The binder covered a mixed surface on a leucine-rich repeat domain-containing protein from an unclassified Paenibacillus. This surface ran from a polar N-terminal loop, across a short helix carrying an aspartate, to a strand and loops rich in hydrophobic side chains. The binder was a 125-residue nanobody, numbered sequentially rather than by an antibody scheme. All structures and binding effects described here were computed, not measured.

Target sequence: MNKNDDESLTKEDLESLTDVFLSGKGIKSLQGLEYAVNVTTLDLSRNPINDLSPLAGLIKLRRLEAADNNIKDLAPVSKTTGLG

Starting nanobody: QVQLVESGGGLVQAGGSLRLSCAASGRSLDAYAIGWFRQAPGKEREFVAAIIWASGRTYYADSVKGRFTISRDNAKNTVYLQMNSLKPEDTAVYYCAATNILLGNPRDPDEADYWGQGTQVTVSS

Computed backbone of the complex, before any changes:
């Protein structure tokens, strides 16, 4: 058995994500999401997120739902066209 | 939300085969791993196999490697577990589970978000 095997989540797995729905999941931090470089749709609504900086490099992100969070700075996603 | 419905369980002779299905419904499975756990009477629920929906990468418990194959059908939102060379030790209730890979470990039953009701597999000697 391989309990410490990071095979359960790899960079390839994150790069495969395109539509990510995380509404109401109690998420405080987006650390790690910077590797999901192919994400086009991301729903982060209803979480206690305050820092969107991990999203800054997600150039394919076209729709972001971020309502009902604790965000004070939208600069990291200022070029995202479908901000909600 | 995600709902999971298992099917395909039954009684089979040792050395035989069964295919389990797990039909998923609800929102996108993109961030999920869909997997199988099993629980024999008096034992803890144990990991069997999982597939990451988006990438298609698969994982197996050592006890089933080479005998079981997990696969998915994107059009039907269904995960299959092909179980070959079955042994009496494989007798258990098999549960389908969904784990968000950004939030939890698909090998850990305590981190699964959604569970099916289970399907009985009985392997006679």
């Amino acid at each position: 058995m391989n309990k410490n095997d990071d095979e359960s989540l790899t960079k390839e797995d994150l790069e495969s994500l395109t539509d990510v729905f995380l509404s109401g999941k109690g998420i405080k931090s987006l650390q790690g999401l910077e590797y999901a470089v192919n994400v086009t749709t991301l729903d982060l609504s209803r979480n206690p997120i305050n820092d969107l900086s991990p999203l800054a490099g997600l150039i394919k992100l076209r729709r972001l739902e971020a309502a009902d969070n604790n965000i004070k700075d939208l600069a990291p996603v200022s070029k995202t066209t479908g901000l909600g | 939300q995600v709902q999971l419905v298992e099917s395909g369980g039954g009684l089979v002779q040792a050395g035989g085969s069964l295919r389990l299905s797990c039909a998923a419904s609800g929102r996108s499975l993109d961030a999920y791993a869909i997997g199988w756990f099993r629980q024999a009477p008096g034992k803890e629920r144990e990991f069997v196999a999982a597939i990451i929906w988006a990438s298609g990468r698969t994982y197996y418990a050592d006890s089933v490697k080479g005998r079981f194959t997990i696969s998915r059908d994107n059009a039907k939102n269904t995960v299959y577990l092909q179980m070959n060379s079955l042994k009496p030790e494989d007798t258990a209730v098999y549960y389908c589970a969904a784990t968000n890979i950004l939030l939890g470990n698909p090998r850990d039953p305590d981190e699964a978000d959604y569970w099916g009701q289970g399907t009985q597999v009985t392997v006679s000697s």

At the start, the nanobody's CDR1 lay against target Thr18, Asp19 and Phe21, its CDR2 gathered around target Asp13, and its CDR3 packed against target leucines. Each design was compared with its parent, the best design up to then. Residues are the nanobody's unless assigned to the target.

## Design 1

The edits were Ala54 to Ser in CDR2 and Thr99 to Ile in CDR3. Ala54 had packed against target Ser16 and Leu17, while Thr99 had no steady contact. The pair made essentially no difference to predicted complex formation, and the parent was kept. Ser54 hydrogen-bonded to target Ser16 but left Leu17, and Tyr59 lost target Glu7, so gains and losses may have cancelled. Ile99 made no steady contact either.

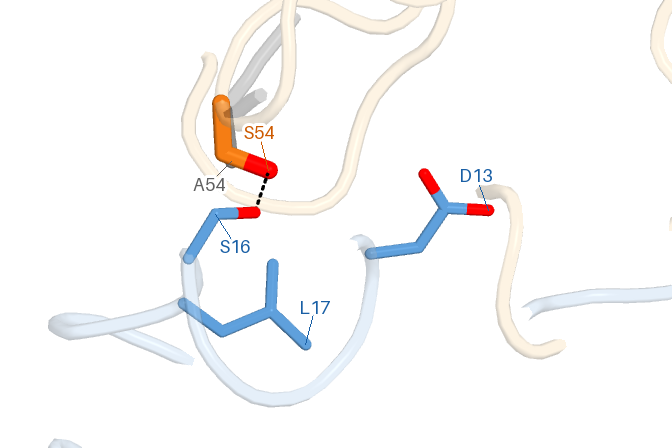
Ala54 to Ser beside target Asp13, Ser16 and Leu17, with the old side chain gray, the new one orange and target residues blue. Only one of the repeated predictions is pictured each time, with dashes for its possible hydrogen bonds; the text goes by what most predictions agree on, which may be fewer bonds.

## Design 2

Ser55 in CDR2 had hydrogen-bonded to target Asp13, and Leu102 in CDR3 had packed against target Leu17 and Leu22. Ser55 to Val with Leu102 to Phe greatly worsened predicted binding. No reliable pose emerged. Valine has no hydroxyl to offer the aspartate, a plausible cost, although the edits were not separated.

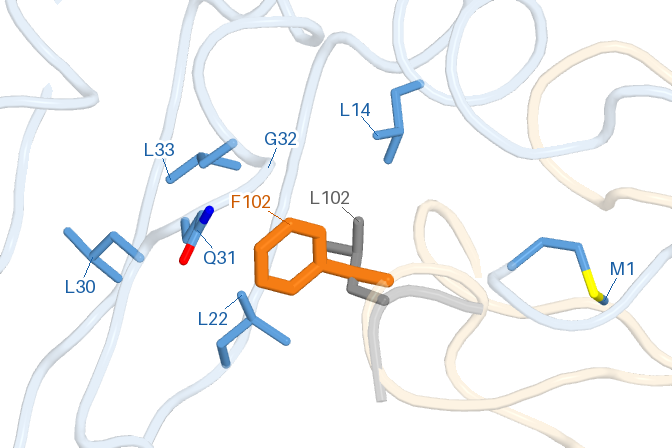
Leu102 to Phe, with target Leu14, Leu22 and Leu33.

## Design 3

Tyr59 to Arg replaced a CDR2 residue that packed on target Glu7 and hydrogen-bonded to its backbone, while Leu102 to Trp altered the contact with the target leucines. Together, they appeared to disfavor binding in the model. The complex could not be placed with confidence. Tryptophan may have been oversized, or arginine a poor substitute for a ring.

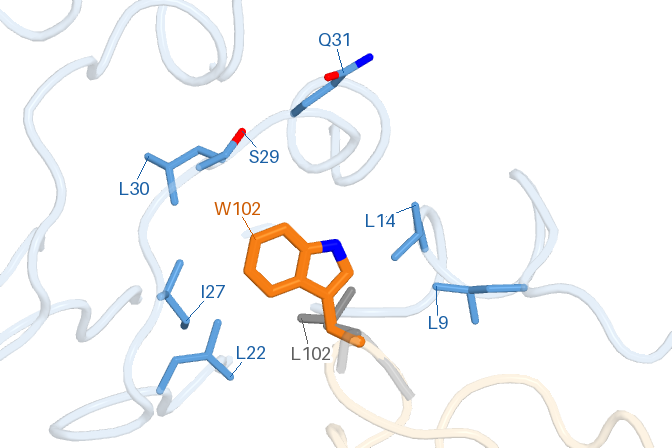
Leu102 to Trp, with target Leu9, Leu14 and Leu22.

## Design 4

Ile101 in CDR3 had packed against target Leu9. On editing Ile101 to Ser, affinity was expected to decrease. The pose became uncertain, probably because a small polar side chain could not cover the leucine as isoleucine had.

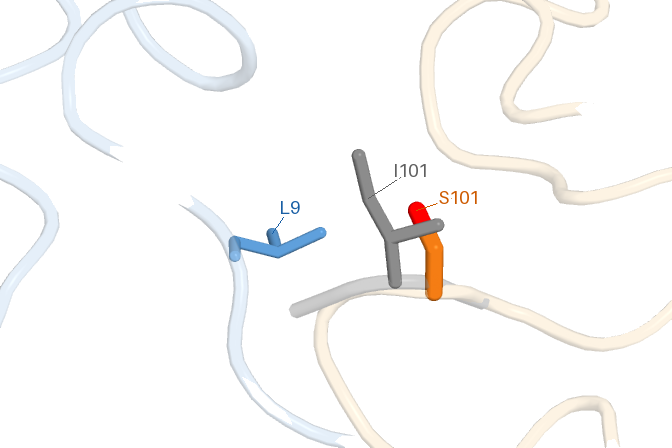
Ile101 to Ser beside target Leu9.

## Design 5

Ser55 to Met and Tyr59 to Ser changed the CDR2 partners of target Asp13 and Glu7, respectively. Introducing them produced a steep decline in predicted binding. No dependable pose was found. Losing the hydroxyl at 55, the ring at 59, or both may have loosened this loop's hold.

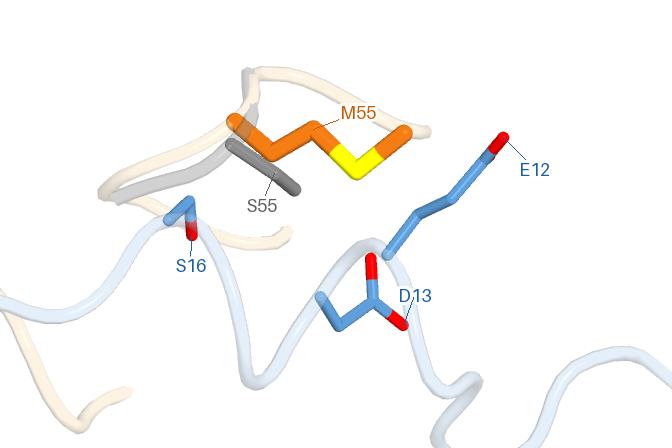
Ser55 to Met, with target Glu12, Asp13 and Ser16.

## Design 6

Asn100 in CDR3 had only grazed target Phe21 and Leu22. With Asn100 to Phe, computed binding weakened sharply. The model settled on no pose, and such light contacts explained little. The ring may have crowded the interface or disturbed the loop's shape.

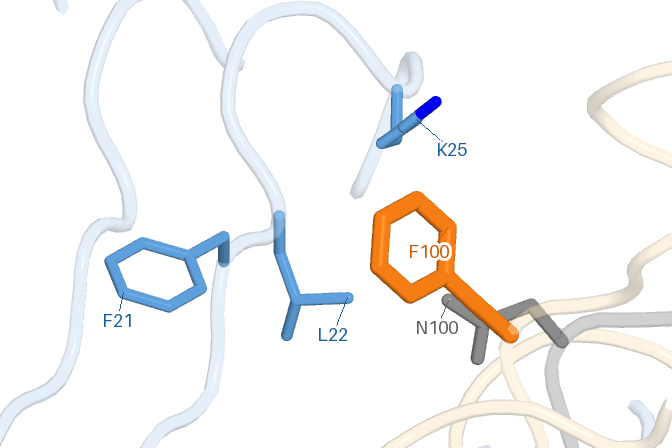
Asn100 to Phe, with target Phe21, Leu22 and Lys25.

## Design 7

The edits were Asp30 to Tyr in CDR1 and Leu102 to Tyr. Asp30 had hydrogen-bonded to target Thr18 and Asp19, and Leu102 had lain against target Leu17 and Leu22. The predicted consequence for complex formation was a loss. Without a trustworthy pose, excess bulk at 30 and a hydroxyl among leucines both remained possible causes.

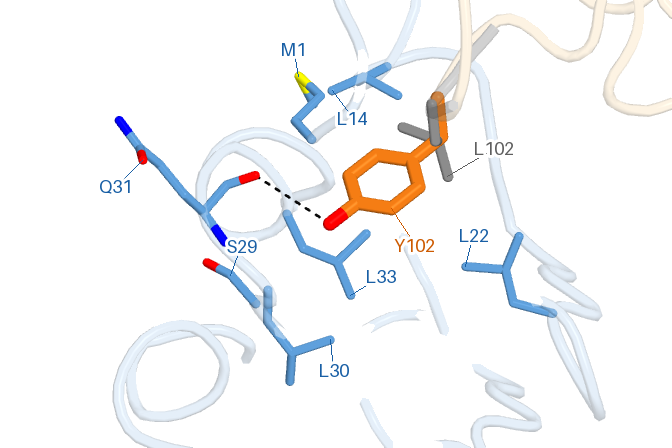
Leu102 to Tyr, with target Leu14, Leu22 and Leu33.

## Design 8

Leu102 to Arg, at the same contact with target Leu17 and Leu22, was considered next. It was predicted to worsen binding severely, and no convincing pose remained. Burying a charge among hydrophobic side chains is costly and was the likely reason.

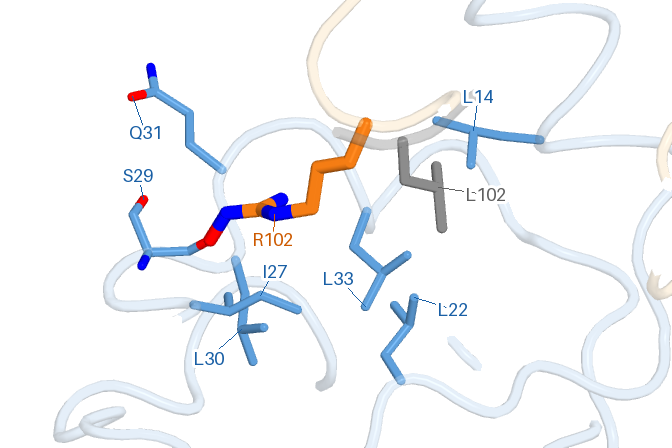
Leu102 to Arg, with target Leu14, Leu22 and Ile27.

## Design 9

Tyr59 to Phe and Ile101 to Leu changed the partners of target Glu7 and Leu9. Taken together, these edits appeared to disfavor modelled binding. Both new residues kept their packing partners, but Phe59 lacked the hydrogen bond to the target backbone. That loss or the altered branching at 101 may have mattered, but the contacts did not settle it.

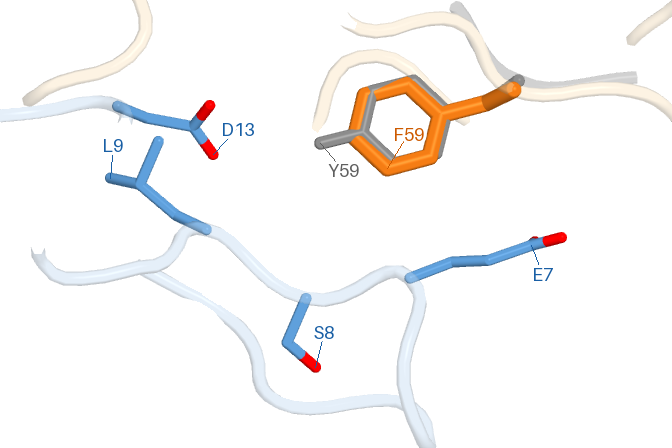
Tyr59 to Phe, with target Glu7, Ser8, Leu9 and Asp13.

## Design 10

Tyr59, the partner of target Glu7, was edited to His, and Leu102, against target Leu17 and Leu22, to Phe. Affinity was expected to increase, and this design became the parent. Phe102 reached target Leu9, Leu14 and Leu33 as well as both earlier partners, whereas His59 only brushed target Asp6 and Glu7. Ser28 gained a hydrogen bond to the backbone of target Asp19, and Leu103 lost target Ile27. The nonpolar ring plausibly filled the leucine cluster better, though neither edit was isolated here. In hindsight, Val55 looked the likelier liability in design 2.

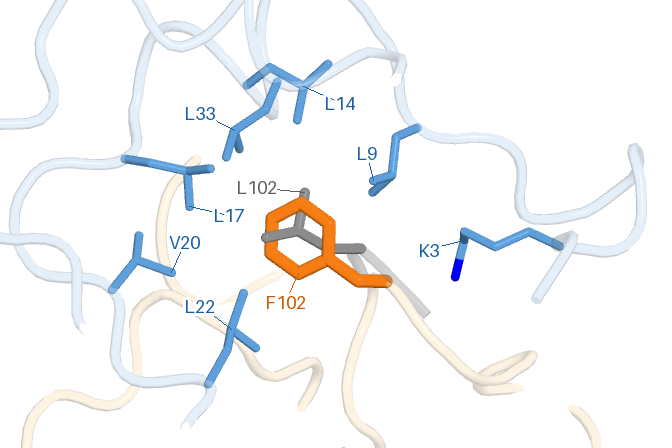
Leu102 to Phe among target Leu9, Leu14, Leu17, Leu22 and Leu33.

## Design 11

Ser28 in CDR1 had contacted target Asp19 and Phe21, and Ser55 had hydrogen-bonded to target Asp13. Introducing Ser28 to Val and Ser55 to Arg brought a large decline in predicted binding. The pose was unresolved. Although arginine complements aspartate in charge, it may have been too long for a site suited to serine, and Val28 could also have contributed.

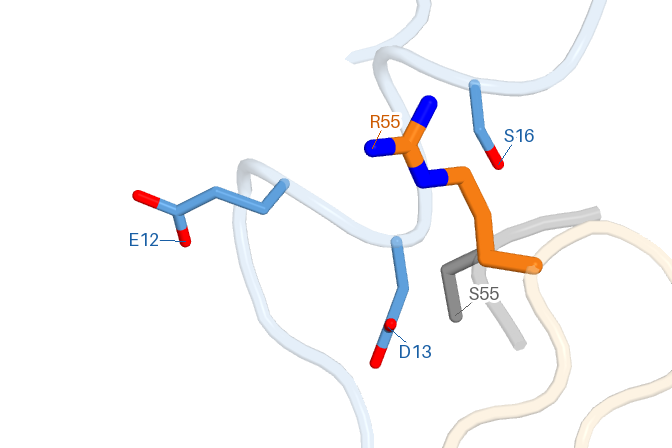
Ser55 to Arg, with target Glu12, Asp13 and Ser16.

## Design 12

Pro106 in CDR3 had made only glancing contact with target Glu7. With Pro106 to Ile, predicted binding improved, and the edit was carried forward. Ile106 packed on target Ser8 and hydrogen-bonded through its backbone to target Asn4. Arg57 and His59 gained bonds to the target backbone at Glu7 and Ser8, while Arg27 and Ser28 lost some contacts. Replacing proline frees a backbone NH and relaxes the chain, which probably helped CDR3 meet the target's N-terminal loop.

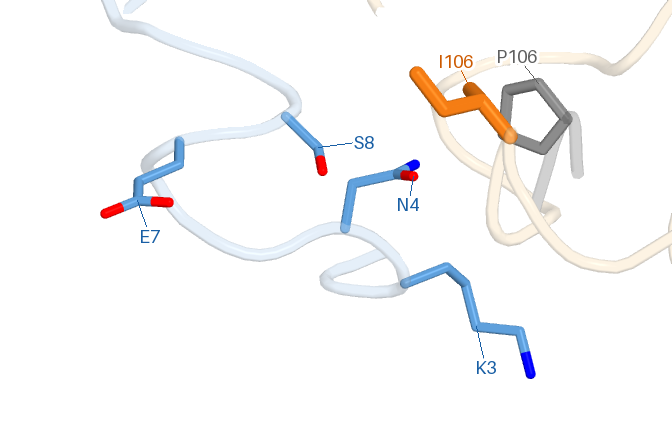
Pro106 to Ile, with target Lys3, Asn4, Glu7 and Ser8.

## Design 13

The edits were Ser28 to Leu and Leu103 to Met. Ser28 had packed on target Phe21, and Leu103 on target Lys25 and Ile27. The computed effect on complex formation was negligible, so the parent stayed. Met103 kept both partners, suggesting that a similar hydrophobic chain sufficed. Leu28 made no steady contact, but Arg27 regained target Phe21.

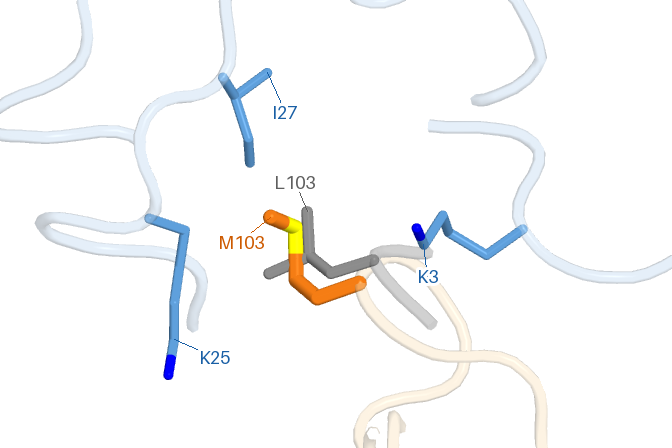
Leu103 to Met, with target Lys3, Lys25 and Ile27.

## Design 14

Gly104 to Leu and Asn105 to Gln altered CDR3 residues that had hydrogen-bonded to target Asn4 and the backbone of target Lys3, respectively. The pair greatly worsened modelled binding. The pose shifted and both bonds vanished, as did those from Arg57 and His59 to the target backbone. Leu104 packed on target Leu9, and Gln105 found no steady partner. The loop may have needed glycine's flexibility, asparagine's shorter reach, or both.

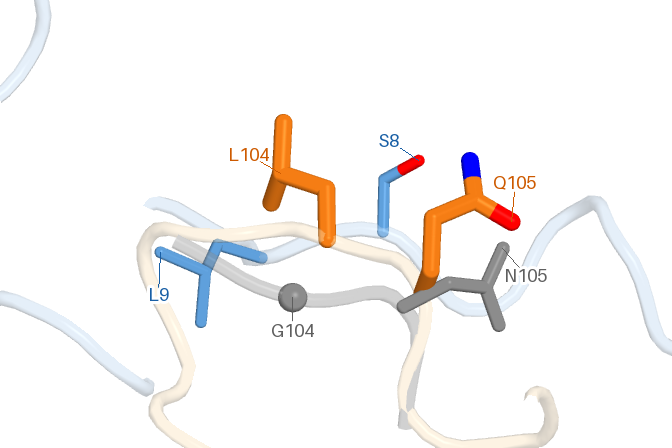
Gly104 to Leu and Asn105 to Gln near target Ser8 and Leu9, with the old binder laid onto the new pose.

## Design 15

Phe102 to Ile and Arg107 to Leu were made together. Phe102 had packed on target Met1, Leu14, Leu17, Leu22 and Leu33, while Arg107 had skimmed target Ser8. The combination appeared to disfavor binding in the prediction. Ile102 gained target Val20 but lost Leu14 and Leu33, Leu107 packed on target Ser8, and Asp30 lost several contacts. The shorter reach at 102 was a likely, though not isolated, cause.

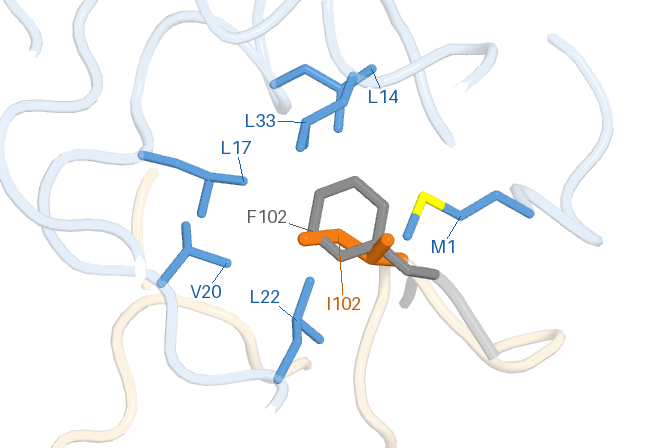
Phe102 to Ile, with target Leu14, Leu17, Val20, Leu22 and Leu33.

## Design 16

The CDR1 edits were Asp30 to Gly and Ala31 to Asp. Asp30 had packed on target Leu17 and Asp19 and bonded to the backbone of target Thr18 and Asp19, whereas Ala31 had scarcely reached target Leu17. Affinity was expected to increase, and this design became the parent. Gly30 made little contact, while Asp31 packed on target Val20 and hydrogen-bonded to the backbone of target Phe21. Moving the carboxylate may have preserved a backbone bond while easing repulsion from target Asp19.

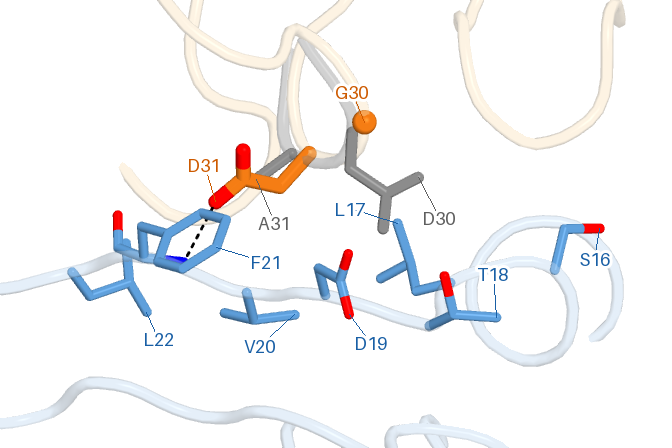
Asp30 to Gly and Ala31 to Asp, with target Leu17, Thr18, Asp19, Val20 and Phe21.

## Design 17

Ser55 to Trp replaced a hydrogen-bond partner of target Asp13, and Asn100 to Asp added charge at a light contact with target Phe21 and Leu22. Introducing both caused a marked drop in predicted binding. No credible pose was obtained. Bulk against the helix or charge beside hydrophobic residues could each have been responsible.

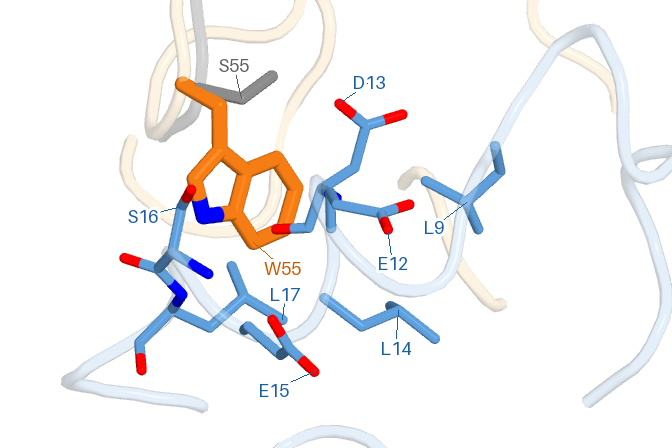
Ser55 to Trp near target Asp13, Ser16 and Leu17, with the variant laid onto the earlier design's pose.

## Design 18

Gly30 had lain just within reach of target Leu17. With Gly30 to Arg, computed binding weakened greatly. The pose was indeterminate, despite the possible attraction to target Asp19. Together with design 7, this suggested little room for a large side chain here.

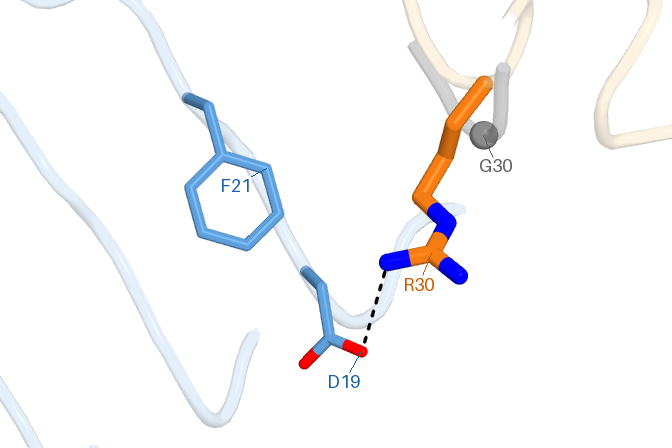
Gly30 to Arg, with target Asp19 and Phe21.

## Design 19

His59 had packed on target Ser8 and hydrogen-bonded to its backbone. His59 to Tyr restored the starting residue, and the predicted consequence was a large loss of binding. Tyr59 kept these contacts and added target Leu9 and a bond to target Asp13, but Arg57 and Asn105 lost bonds to the target backbone and Ala54 left target Leu17. The larger ring may have displaced its neighbors, so that extra local contacts came at the expense of the overall fit.

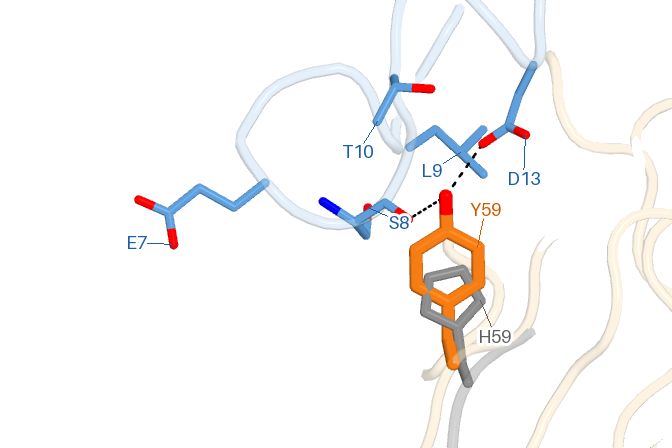
His59 to Tyr, with target Glu7, Ser8, Leu9, Thr10 and Asp13.

## What the predictions favored

Design 16 was the best overall, with a confidently modelled interface and far better predicted binding than the start. It carried Asp30 to Gly, Ala31 to Asp, Tyr59 to His, Leu102 to Phe and Pro106 to Ile.

Final nanobody: QVQLVESGGGLVQAGGSLRLSCAASGRSLGDYAIGWFRQAPGKEREFVAAIIWASGRTHYADSVKGRFTISRDNAKNTVYLQMNSLKPEDTAVYYCAATNIFLGNIRDPDEADYWGQGTQVTVSS

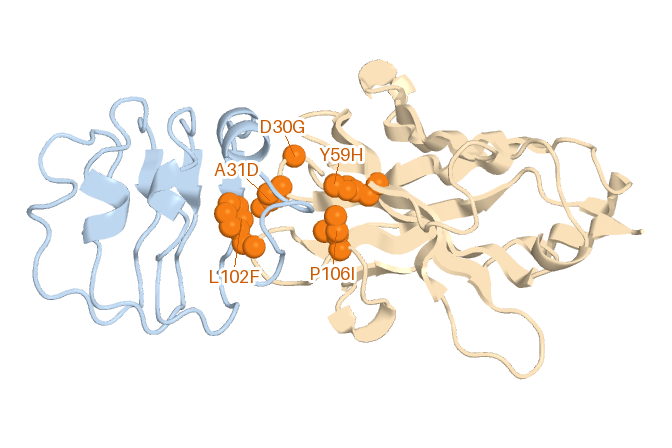
The final complex, with the target pale blue, the binder pale orange and side chains that differ from the start as orange spheres.

The predictions favored a hydrophobic CDR3 center: Phe102 in the target's leucine cluster, Ile101 against target Leu9 and Leu17, and Leu or Met at 103 against target Lys25 and Ile27. Beside it, Gly104, Asn105 and Ile106 hydrogen-bonded to target Lys3 and Asn4, largely through backbone atoms, and Glu111 formed a salt bridge with that lysine. In CDR2, the preferred arrangement was a small hydroxyl at 55 and a salt bridge from Arg57, both serving target Asp13, with a compact histidine at 59 against target Ser8. In CDR1, it was Gly30 paired with Asp31.

The predictions argued against charge at 102, a small polar residue at 101, bulk at 30 or 100, proline at 106, and tyrosine at 59 in the final setting. Replacements of Ser55, or of Gly104 and Asn105, also fared poorly, although these were only tested in paired edits.